# A nanobody against the helical face of a DUF2249 protein

A glutamate flanked by leucines stands out on one helix of this DUF2249 domain-containing protein from Pseudomonadota. The site also includes a second helical stretch and a nearby loop. All structures here are models, and every effect on binding is computed from them rather than measured.

Target sequence: MNNSHPHILLDVRGLEAPEPLERVLDALAVLPLGQRLCMLIDREPHPLYGILDNNHFQYQVATLPDHRYQILIWHKD

Starting nanobody: QVQLQESGGGLVQAGGSLRLSCAASGSIRNIILDTWYRQAPGKQREWVATMVDEETIDYASSVEGRFTLSRDNAKNTVYLQMNSLKPEDTAVYYCNLRGIRGSYWGQGTQVTVSS

Residues are numbered sequentially along each chain, without an antibody numbering scheme.

The glutamate, target E22, initially takes a hydrogen bond from nanobody Y37 and forms a salt bridge with R98, which also pairs with target D26. In CDR1, I32 lies against target L25 and I51, and L33 against target L21, E22 and L25. Nanobody W47 and T50 cover target P18, V52 meets target L21, and I100 reaches target N55 and F57. Each round modifies the baseline, the best design so far.

## The central helix

T35D, in CDR1, is predicted to weaken binding. Threonine only grazes target E22, whereas aspartate puts a negative charge beside it. The Y37 hydrogen bond and R98 packing against E22 both disappear, suggesting that repulsion unsettles the glutamate's partners.

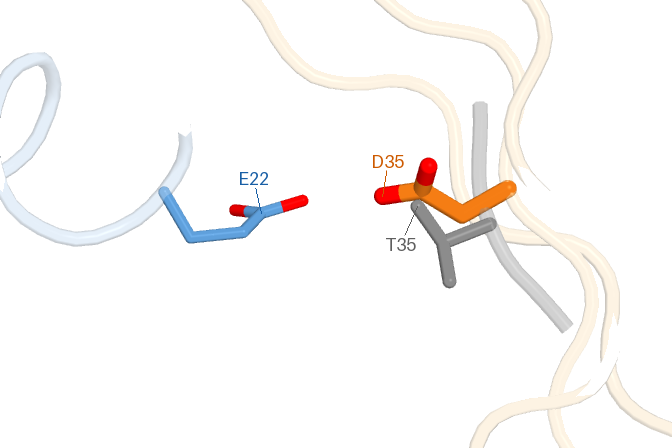
T35D beside target E22, with the old side chain in gray, the new one in orange and target residues in blue. Dashes in these pictures mark polar contacts in a single prediction; only those that persist from model to model count as bonds in the text.

Predicted affinity decreases with I32T. Isoleucine spans target L25 and I51, but the threonine variant cannot be placed reliably. A smaller, polar side chain probably serves these two hydrophobic partners less well.

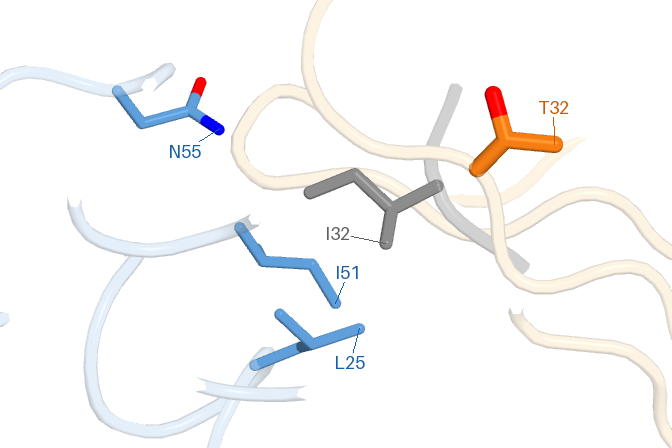
I32T with target L25, I51 and N55.

I32L is also computed to be unfavorable, and its modelled position is likewise uncertain. Leucine matches isoleucine in size and hydrophobicity, so the fit against target L25 and I51 may depend on where the side chain branches.

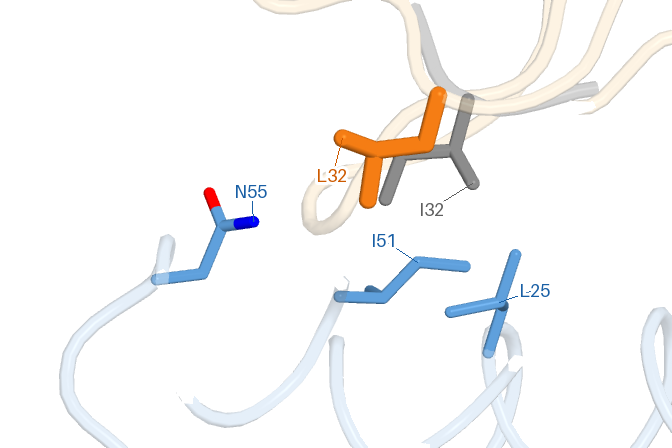
I32L near target L25, I51 and N55.

In CDR3, R98F/R101I is predicted to destabilize the complex severely. R98 bridges target E22 and D26, while R101 merely brushes target A29. No dependable arrangement emerges for the variant. Phenylalanine cannot form the salt bridges, a plausible cause, although the two substitutions are not separated.

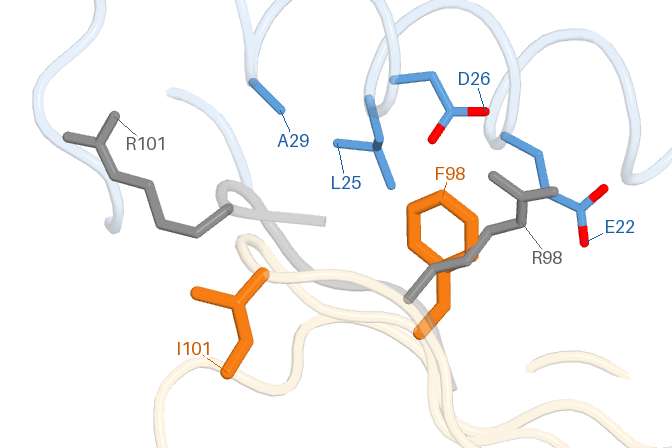
R98F/R101I with target E22, L25, D26 and A29.

## CDR2 and the edge of the site

T56V/D58E is predicted to strengthen binding and becomes the baseline. Position 56 has no persistent target contact with either side chain. The longer glutamate at 58 just reaches target A17, where aspartate held no contact. So light a touch does not explain the gain, and neither substitution can be credited alone.

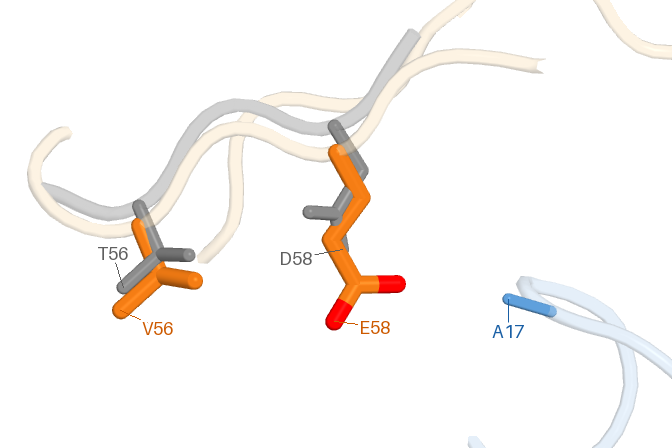
T56V/D58E and target A17.

V52T lowers predicted affinity. Valine rests on target L21, whereas threonine, with a hydroxyl in place of a methyl, rests on target I51. Nanobody I32 gains target N55, and nanobody E54 meets target G50 and hydrogen-bonds to N54. However, L33 loses target E22 and T50 loses target P18, so the new peripheral contacts seem to come at the expense of established ones.

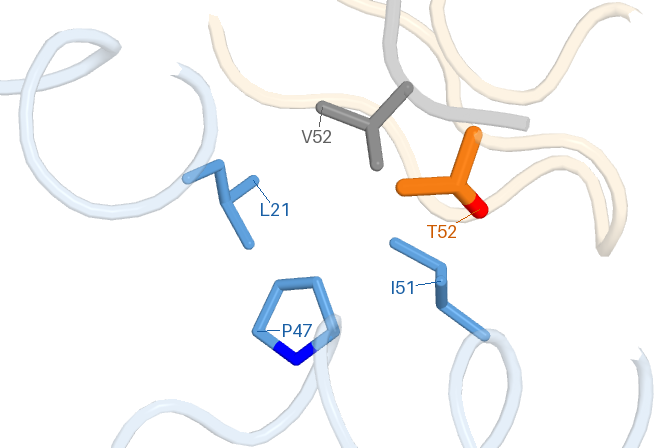
V52T among target L21, P47 and I51.

## The leucine-rich surface

Predicted affinity falls sharply with L33G. This CDR1 leucine covers target L21, E22 and L25, and the glycine variant has no reliable placement. Removing the side chain probably leaves a gap in the middle of the interface.

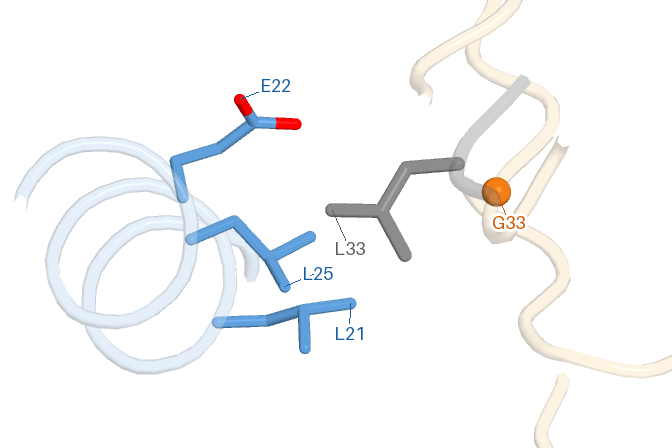
L33G opposite target L21, E22 and L25.

L33K is computed to be strongly unfavorable too, again without a trustworthy arrangement. Lysine might seem a natural partner for target E22, but this position also faces target L21 and L25. It appears to need hydrophobic bulk more than a complementary charge.

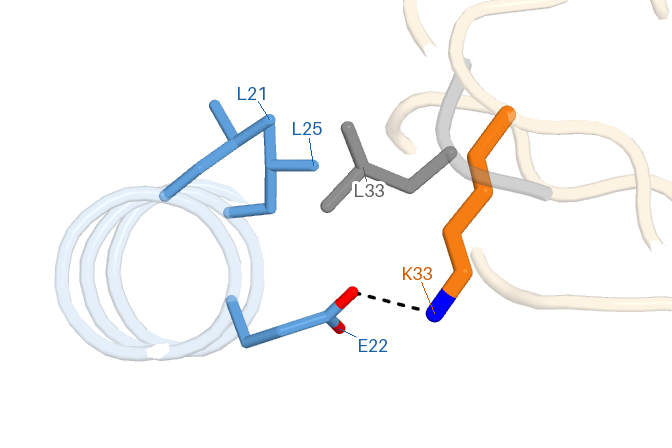
L33K with target L21, E22 and L25.

V52T/G99T is predicted to weaken binding greatly. Position 52 trades target L21 for a faint touch on P47, and nanobody L33 again loses target E22. In CDR3, G99 skims target L25, while T99 makes no lasting contact. The loss exceeds that of V52T alone, so G99T seems to add a cost, perhaps by restricting the loop's backbone.

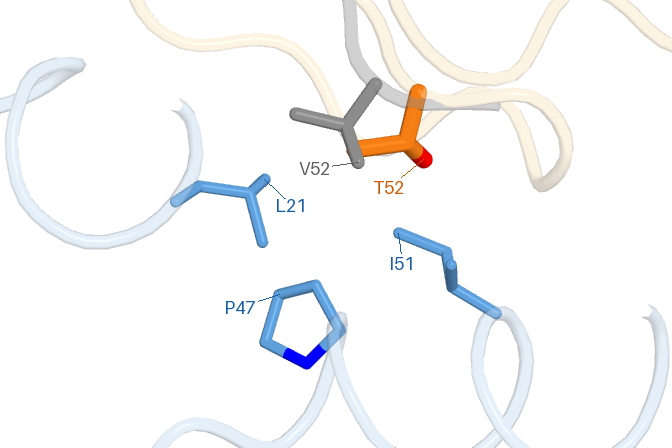
V52T with target L21, P47 and I51.

Further along CDR3, I100N brings a large decrease in predicted affinity. In this baseline, isoleucine lies against target L28 and N55, but the models cannot settle the asparagine variant. A polar amide is probably a poor cover for L28.

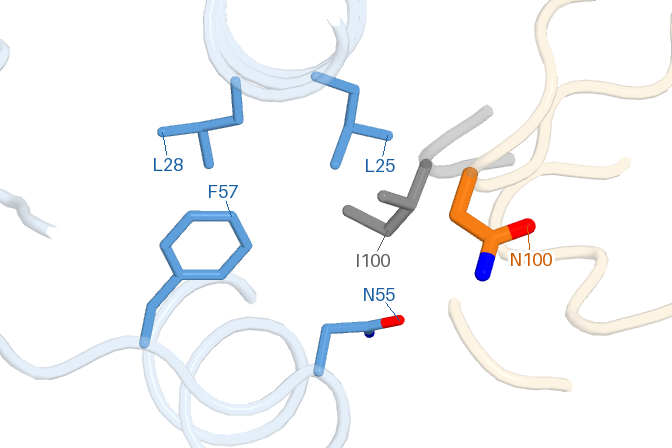
I100N near target L25, L28, N55 and F57.

I32Y/L33V is predicted to destabilize the complex. Tyrosine keeps target I51 and hydrogen-bonds to N55, but gives up L25. Valine only grazes target L21 and L25 and no longer reaches E22. Nanobody V52 and V56 pick up target P47, and E58 forms a salt bridge with target R43. These additions apparently fail to offset the thinner packing on the central helix.

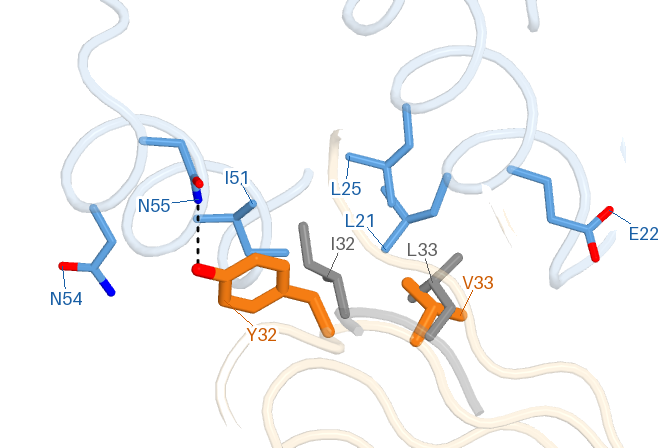
I32Y/L33V with target L21, E22, L25, I51, N54 and N55.

Predicted affinity also decreases with I32F. Like tyrosine, phenylalanine contacts target I51 and N55 instead of L25 and I51, and V52 again gains target P47. An aromatic ring seems unable to span the two helices as isoleucine does.

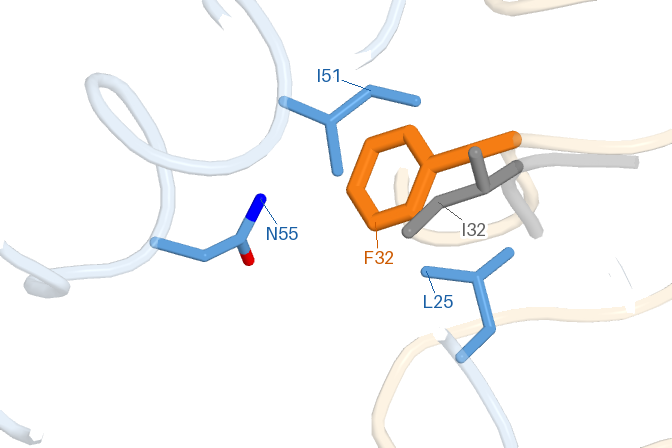
I32F beside target L25, I51 and N55.

L33V/R101T is computed to be highly unfavorable. Valine retains only target L21 of leucine's partners, and position 101 has no stable contact before or after. Nanobody I32 and R98 lose target L25 and T50 loses target P18, while V52 gains target P47 and I51. A shorter side chain at 33 plausibly loosens the core, but L33V is never tested alone.

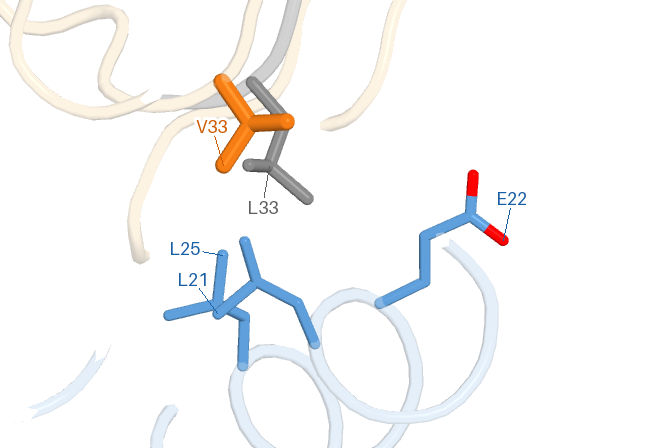
L33V facing target L21, E22 and L25.

## The loops around the core

D53M/I100Y is predicted to weaken binding substantially. In CDR2, methionine presses against target I51 and N54, which aspartate only brushes. Tyrosine keeps target L28 and N55, adds F57 and hydrogen-bonds to the L28 backbone. Nanobody V52 and E58 also gain target P47 and R43, respectively. These richer contacts do not account for the loss, and either substitution could be responsible.

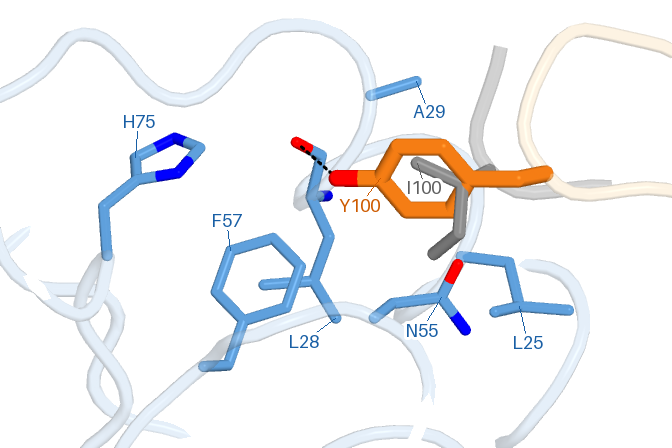
I100Y with target L25, L28, A29, N55, F57 and H75.

With I100L, predicted affinity increases, and the substitution joins the baseline. Leucine meets the same target residues as isoleucine, L28 and N55. Elsewhere, V52 gains target I51 and D53 hydrogen-bonds to target N54, while R98 loses its contact with target L25. The different branching may let the nanobody sit better against the second helix.

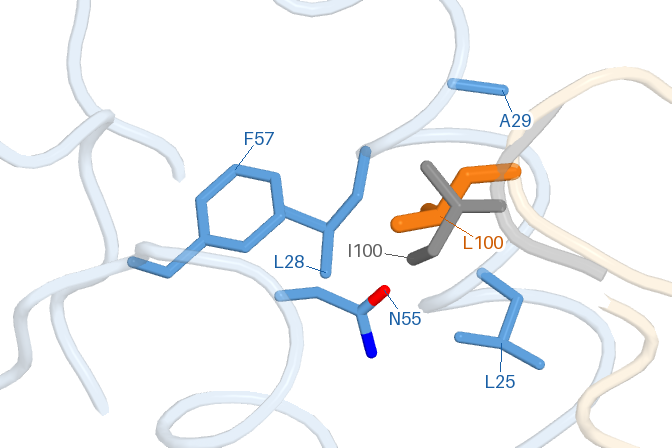
I100L among target L25, L28, A29, N55 and F57.

S103N, in CDR3, is computed to be favorable and is carried forward. Serine has no regular partner, whereas asparagine lightly touches target D26. An amide suits an acidic neighbor, but this marginal contact leaves the reason for the gain uncertain.

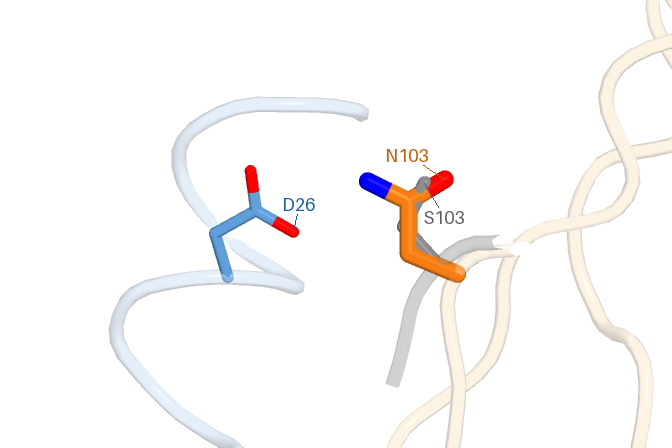
S103N near target D26.

I32V/E54D is predicted to destabilize the complex markedly. Valine preserves the contacts with target L25 and I51, and nanobody position 54 stays without a steady partner. The hydrogen bond from D53 to target N54 disappears, while V52 gains target P47 and E58 pairs with target R43. Shortening either side chain could shift the fit, but the contacts do not show which matters.

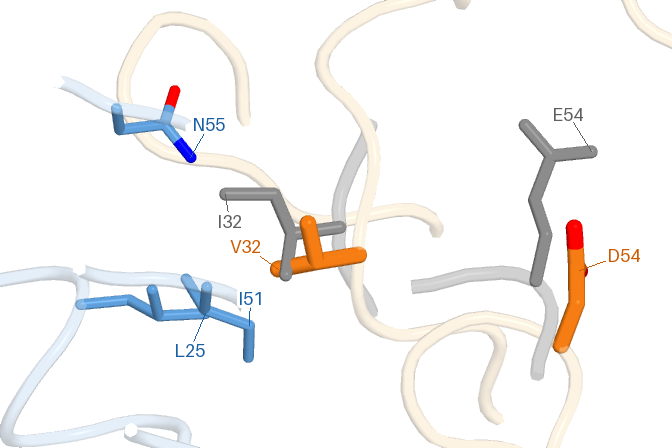
I32V/E54D with target L25, I51 and N55.

## The resulting interface

The best design carries T56V/D58E/I100L/S103N. It is predicted to bind far more strongly than the starting nanobody, and its interface is modelled with confidence.

Final nanobody: QVQLQESGGGLVQAGGSLRLSCAASGSIRNIILDTWYRQAPGKQREWVATMVDEEVIEYASSVEGRFTLSRDNAKNTVYLQMNSLKPEDTAVYYCNLRGLRGNYWGQGTQVTVSS

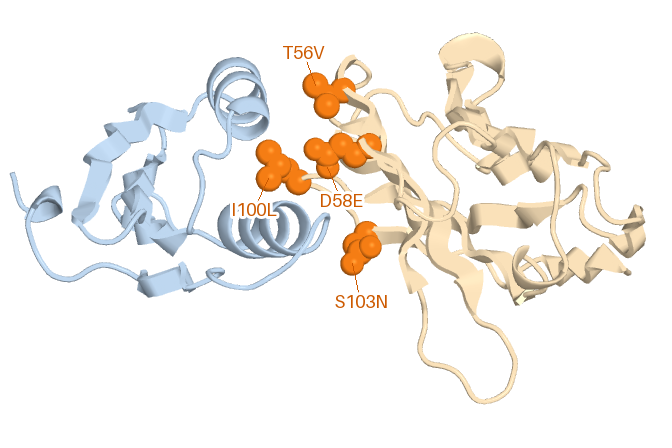
The final complex, with the target in pale blue, the nanobody in pale orange and side chains that differ from the start as orange spheres.

The predictions favor a closely fitted aliphatic core: isoleucine at 32 across target L25 and I51, leucine at 33 over target L21, E22 and L25, and valine at 52 on target L21. Position 100 prefers leucine, which in the final model meets target L25, L28 and N55.

Around this core, the favored design keeps R98 paired with target E22 and D26, and Y37 hydrogen-bonded to E22. Nanobody D53 bonds to target N54, while W47 and T50 cover target P18. Glycine remains the better-supported choice at 99, and the periphery accommodates V56 with E58, as well as N103.

The predictions disfavor a negative charge beside target E22, polar replacements at 32, 33, 52 or 100, removal of the side chain at 33, and leucine or an aromatic ring at 32. Extra contacts with target P47 or R43 are no sign of progress, since they repeatedly accompany weaker predicted binding.